Editing a nanobody against a four-helix bundle protein

The target, a four-helix bundle protein from a Halobacteriovoraceae bacterium: MSKKFRTLDLSIEQYQAIKKLKLKGEIRSQIERAALSVCLNLQEGNAKLTQKERRRFFNIAYASQCEVQLVLKLENIADLEELANSVGGHCYRLQHRTQGH

The starting nanobody: QVQLVESGGGLVQAGDSLRLSCAASGLTLSDGVSGWFRQAPGREREFVASIMGNGGSLYGTDSVKGRFAISRDNAKNTMYLQMNSLKPEDTAVYYCAAFVYRGGKGWQEYWGQGTQVTVSS

Structure prediction before any mutation:
Amino acid sequence: MSKKFRTLDLSIEQYQAIKKLKLKGEIRSQIERAALSVCLNLQEGNAKLTQKERRRFFNIAYASQCEVQLVLKLENIADLEELANSVGGHCYRLQHRTQGH
Amino acid sequence: QVQLVESGGGLVQAGDSLRLSCAASGLTLSDGVSGWFRQAPGREREFVASIMGNGGSLYGTDSVKGRFAISRDNAKNTMYLQMNSLKPEDTAVYYCAAFVYRGGKGWQEYWGQGTQVTVSS
């Protein structure tokens, strides 16, 4: 396994791409906040010592990622769907207790 | 089989309150994000509010923020939208939705049938 946290790297790429979107108003604020939450909770979870604590933060990251994907779908941002699905799948796997690989 | 069942819609007068419920079966609402959307005639569906698996809440516009409150009862696997100080412009069909990853199936989205809210002046 890479010493870099691949899921975090992908989530940062997603966040940067979302910031470049031409969205407006409250929906822009909400998707940016959700995408940042993915990054921050992945970072926090990766720093925890116990699997129980790690999963707590990875659960938050996963929930935030689901919101990102919902907003991308509602706003018809198709070119980010593959990246978002990848982040989502990684977050889903991380929140399950047994898959530390 | 997943079901999302809305209830609590109806006809009310401006200034009234309503509480919408969305009971889920076949999935656990706290495993992802769930929320409320609405669609008025001739308009596109719009985001109203969402609640994350950890309980955090987001709201779609300033006009609903402070008047509407989303919540979830995990024991009942039911999501709520408390709507206060209702206005005629809140008239719409309200849909609950859930978005979760499921093992072996990936990203899944589920929608209820909708419940009508009509606010008369």

The site lay on the target's helices, where Y62, C66, L70, L74 and Y92 offered nonpolar surface among the charged E26, E67 and K73. Residues are numbered sequentially along each chain, not by an antibody scheme. Nothing here was made or tested, and all structures and binding effects are predictions. Each variant was compared with the parent sequence, the best design up to that point.

1. M52->K changed a CDR2 methionine that rested against target A63. The predicted outcome for engagement of the target was a large improvement. The lysine formed a salt bridge with target E67, probably supplying a polar partner that methionine could not. Elsewhere, binder K65 paired with target E26. This variant became the parent sequence.

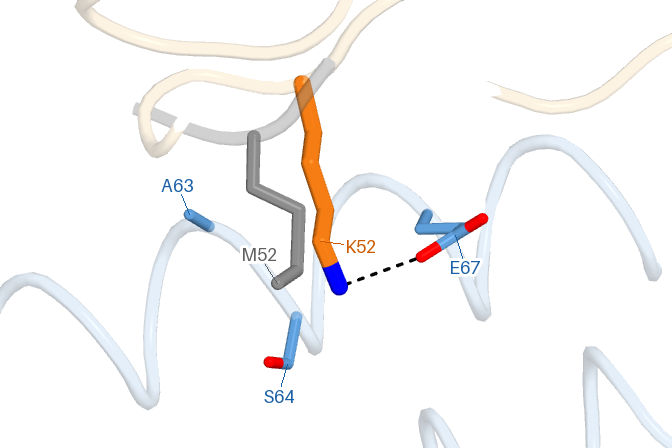
M52->K beside target A63, S64 and E67, with the old side chain gray, the new one orange and target residues blue. Here and below, any dashes link polar atoms that lie close in one sampled model; a bond that most other predictions lack is treated as absent in the text.

2. K52->Y/N54->F/Y101->F replaced the lysine paired with target E67, an asparagine grazing I60 and A63, and a CDR3 tyrosine lying between Y62 and Y92 and hydrogen-bonded to Q69 and the A84 backbone. Carrying these edits, the binder was predicted to attach less firmly. Both phenylalanines packed against the target, but the salt bridge and the Y101 hydroxyl bonds disappeared. No single edit could be blamed.

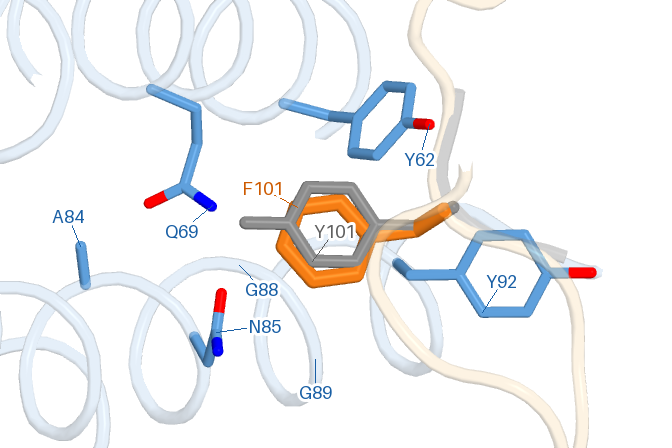
Y101->F among target Y62, Q69, G88 and Y92.

3. W107->Q removed a CDR3 tryptophan that lay against target C66, Q69 and L70. The computed binding verdict was much worse. Glutamine kept only the Q69 contact, suggesting that this patch needed a broad, nonpolar side chain.

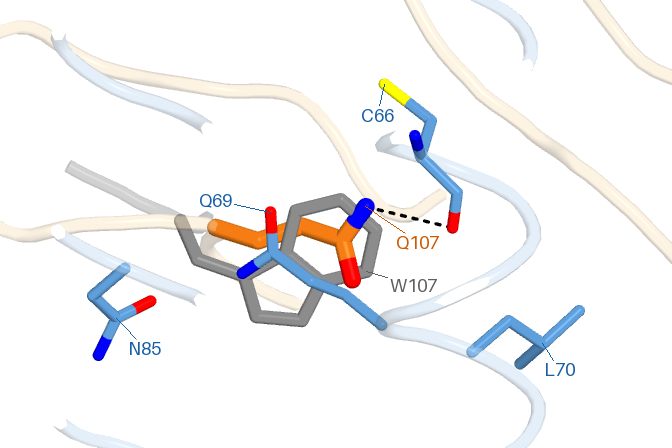
W107->Q near target C66, Q69 and L70.

4. L58->M altered a CDR2 leucine touching target I27 and Q30. This variant was expected to bind about as well as the parent sequence. Methionine kept Q30 and traded I27 for V71, apparently an even exchange between similar hydrophobic residues.

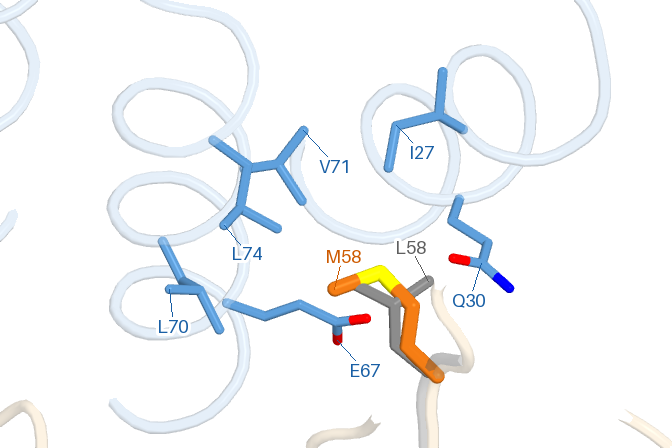
L58->M near target I27, Q30 and V71.

5. G32->Y added a ring to a CDR1 glycine that only brushed target Y62 and C66. Introducing it sharply lowered predicted binding. The complex could not be modelled reliably. There may have been no room for the ring, or the loop may have needed glycine's flexibility.

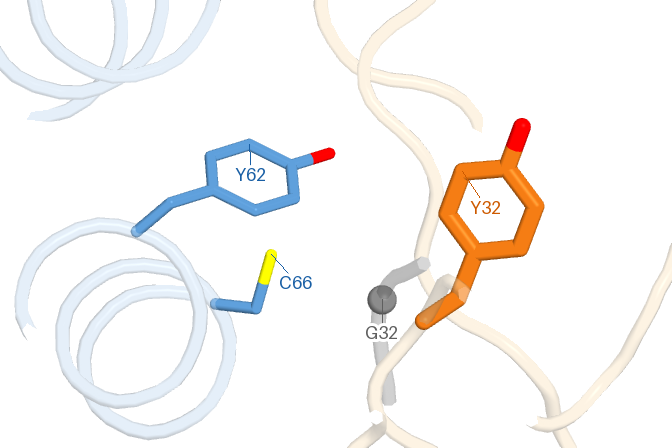
G32->Y beside target Y62 and C66.

6. Y101->M replaced the tyrosine contacting target Y62, C66, Q69, A84, G88 and Y92. The modelled outcome was essentially no change. Methionine kept the backbone hydrogen bond to Y62 and the packing against Y62, G88 and Y92. These contacts seemingly mattered more than the hydroxyl's bonds.

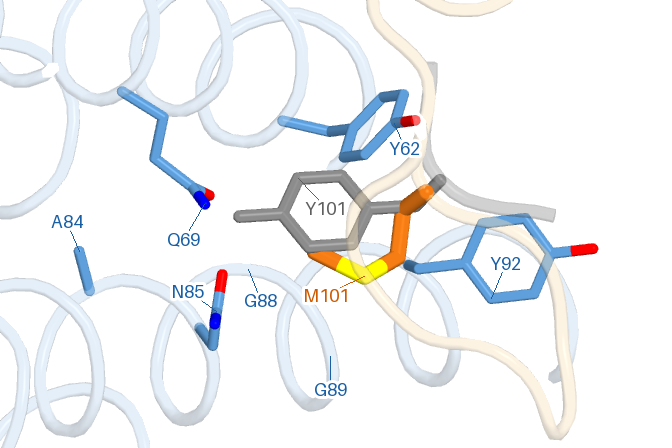
Y101->M among target Y62, Q69, G88 and Y92.

7. N54->E/F99->R/G103->Y changed an asparagine skirting target I60 and A63, a phenylalanine against L70 and K73, and a glycine with a backbone hydrogen bond to Y92. With these edits, the binder was expected to attach far less firmly. No dependable placement emerged. Arginine may have suited neither nonpolar L70 nor positive K73, but the other edits could equally have been responsible.

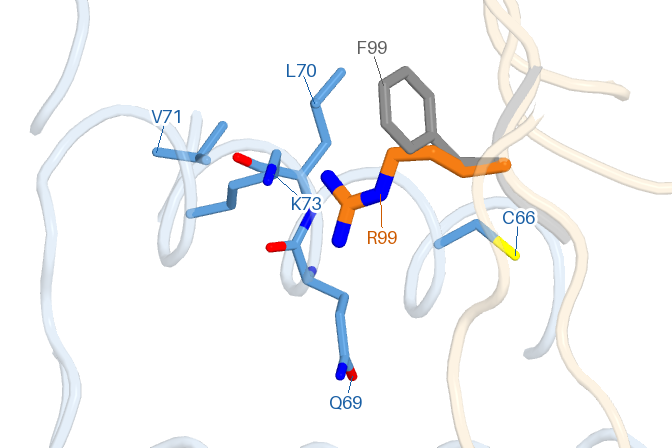
F99->R, laid onto the parent sequence's pose, near target L70 and K73.

8. R102->I exchanged a CDR3 arginine that scarcely reached target Y92. Predicted binding held steady. Isoleucine made no lasting contact, so this side chain probably contributed little to the interface.

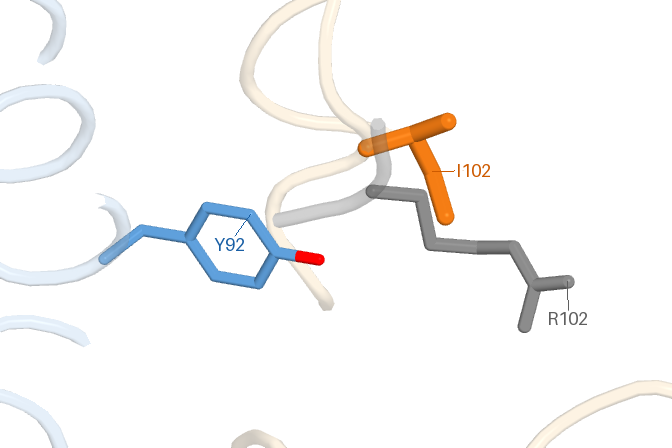
R102->I near target Y92.

9. K52->R swapped the lysine bridging to target E67 for another positive residue. The variant bound about the same in the model. Arginine preserved the bridge, touched A63 and hydrogen-bonded to S64, but the additions brought no evident benefit. The parent sequence kept its lysine.

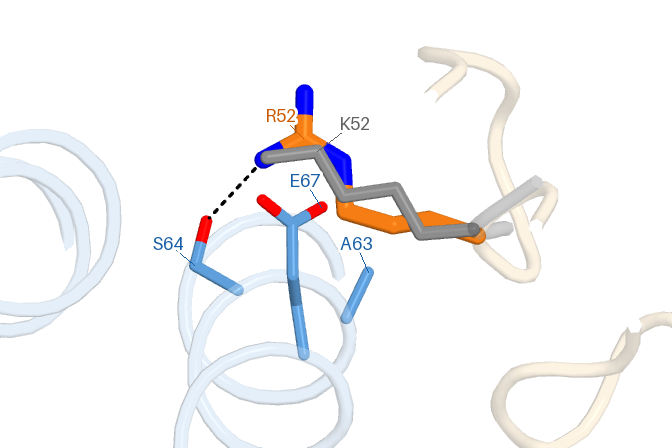
K52->R beside target A63, S64 and E67.

10. V100->L enlarged a CDR3 valine at the fringe of target Y62. Introducing it raised predicted binding. Leucine itself was just as peripheral, but neighboring binder Y101 gained contacts with target N85 and G89 while losing C66, and binder K65 lost its bridge to E26. The loop may have settled differently, though the contacts offered no clear explanation. This variant became the parent sequence.

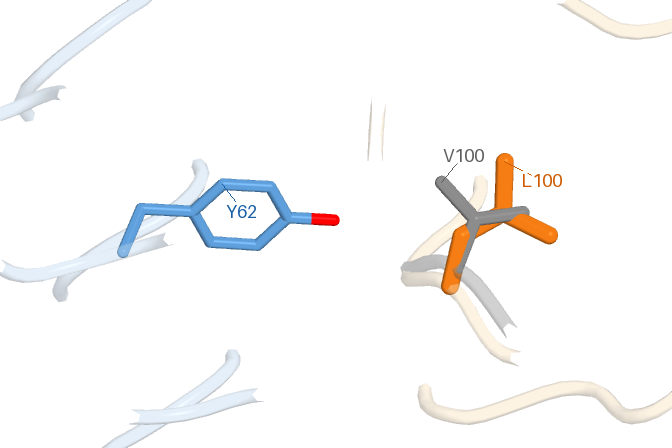
V100->L near target Y62.

11. G103->S gave a side chain to the glycine whose backbone bonded to target Y92. The computed outcome was no appreciable change. Serine lost that bond and only grazed Y92, so the bond appeared dispensable here.

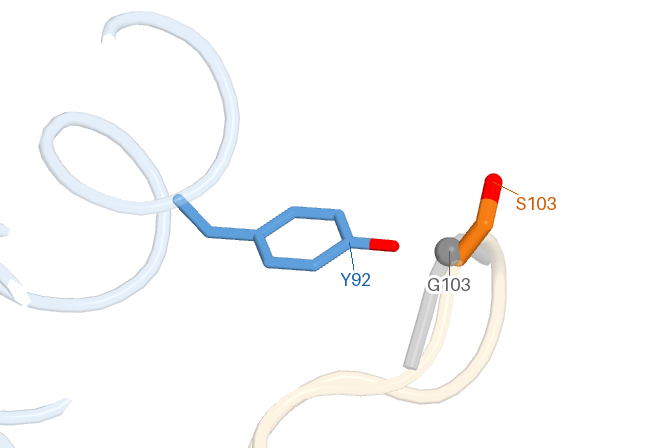
G103->S beside target Y92.

12. Y101->M was tried again, now beside L100, where the tyrosine also touched target G89 and the N85 backbone. The binder was predicted to attach with about equal firmness. Methionine again held Y62, G88 and Y92, further suggesting that hydrophobic bulk was sufficient.

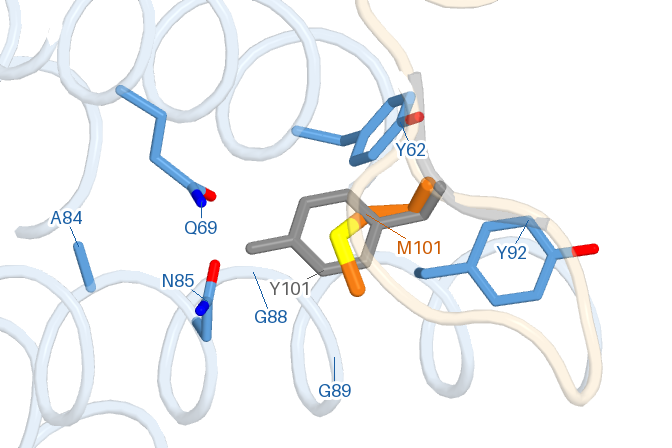
Y101->M among target Y62, N85, G89 and Y92.

13. K52->L/W107->S/E109->Y replaced the binder's salt-bridge partners for target E67 and K73, along with the tryptophan covering C66 and Q69. The predicted verdict was far worse binding. The model found no convincing arrangement. Shrinking W107 had already been costly alone, but its share in this loss could not be separated.

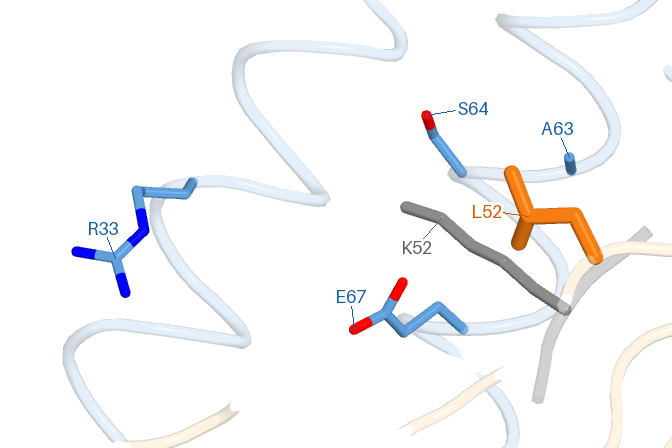
K52->L near target R33, A63, S64 and E67.

14. K52->S/Y101->F/G103->S changed the lysine paired with target E67, the tyrosine between Y62 and Y92, and the glycine bonded to Y92. This variant was expected to bind better. Binder S52 hydrogen-bonded to target E67, F101 packed broadly from Y62 to Y92, and S103 both leaned on Y92 and kept the backbone bond. Binder K65 regained target E26. A neutral polar partner thus seemed adequate for E67. G103->S had done little alone, and no single edit could take the credit. All three entered the parent sequence.

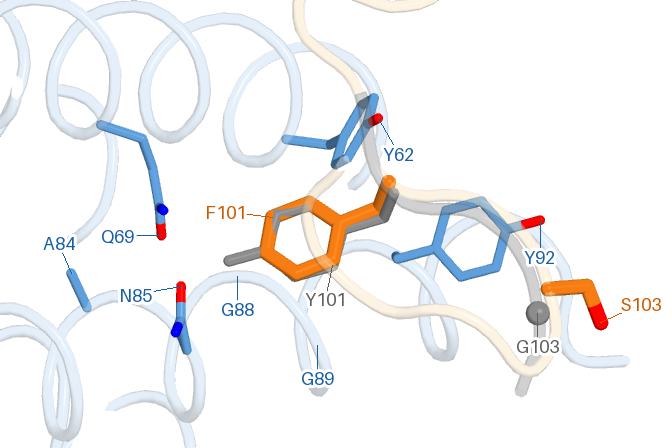
Y101->F/G103->S among target Y62, Q69, N85, G88, G89 and Y92.

15. N54->L replaced an asparagine now resting on target A63. Introducing it left predicted binding about the same. Leucine also reached I60, but binder S52 lost its hydrogen bond to target E67, perhaps cancelling the gain.

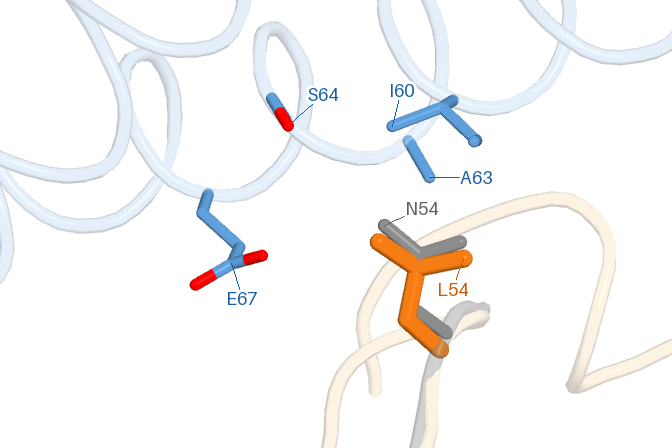
N54->L near target I60, A63 and E67.

16. S50->N/L58->K/S103->T altered a serine just reaching target L70, the leucine against Q30, and the serine on Y92. The modelled outcome was a loss. Yet binder N50 packed against target L70, K58 bridged to E67, and T103 added a hydrogen bond to Y92. These contacts did not explain the decline, although shedding water from the new polar groups may have cost more than they returned.

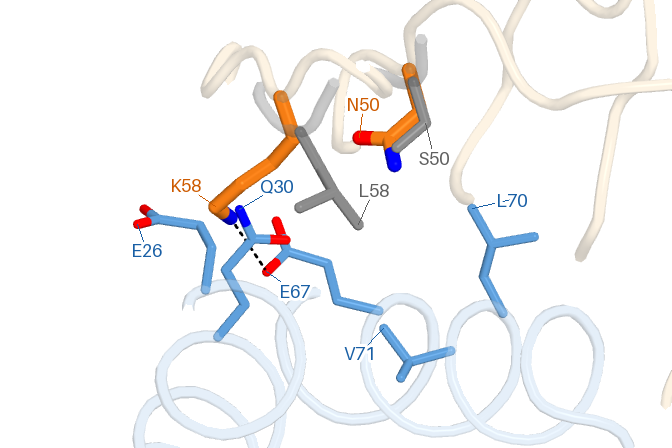
L58->K/S50->N near target Q30, E67 and L70.

17. E109->L removed the CDR3 glutamate that formed a salt bridge with target K73. Carrying it, the binder was predicted to attach much less firmly. Leucine found no stable partner, and contacts shifted along the loop: binder F101 lost target Q69 and G88, and S103 lost its bond to Y92. The bridge probably helped hold CDR3 in place.

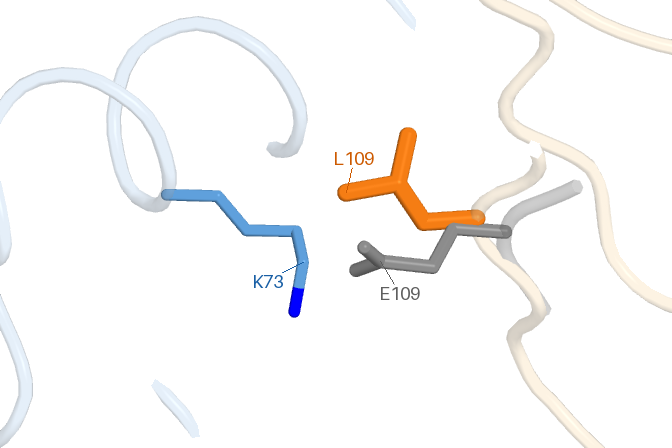
E109->L beside target K73.

The best design was variant 14, which carried M52->S/V100->L/Y101->F/G103->S relative to the start. It was predicted to bind far better than the starting nanobody, with a confidently modelled interface.

Its sequence: QVQLVESGGGLVQAGDSLRLSCAASGLTLSDGVSGWFRQAPGREREFVASISGNGGSLYGTDSVKGRFAISRDNAKNTMYLQMNSLKPEDTAVYYCAAFLFRSGKGWQEYWGQGTQVTVSS

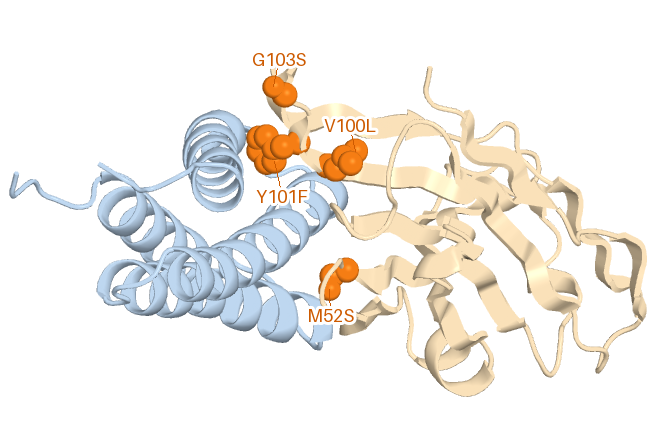
The final complex, with the target pale blue, the binder pale orange and the side chains that differ from the start as orange spheres.

The predictions favored a hydrophobic core flanked by polar partners. The clearest needs were a large nonpolar side chain at binder W107, over target C66 and Q69, and an acid at binder E109, facing K73. Binder position 101 carried the packing between target Y62 and Y92, where tyrosine, methionine and phenylalanine all appeared workable. Binder V33, F37, F47 and F99 covered target C66, L70 and L74, though none was edited alone.

At binder position 52, the predictions favored a polar partner for target E67: lysine, arginine or, alongside other edits, serine. Leucine was preferred to valine at binder 100, glycine or serine suited 103, and 54, 58 and 102 tolerated the hydrophobic edits tried singly. The predictions argued against a bulky residue at binder 32, shrinking W107, removing the charge of E109, and assuming that extra contacts meant tighter binding.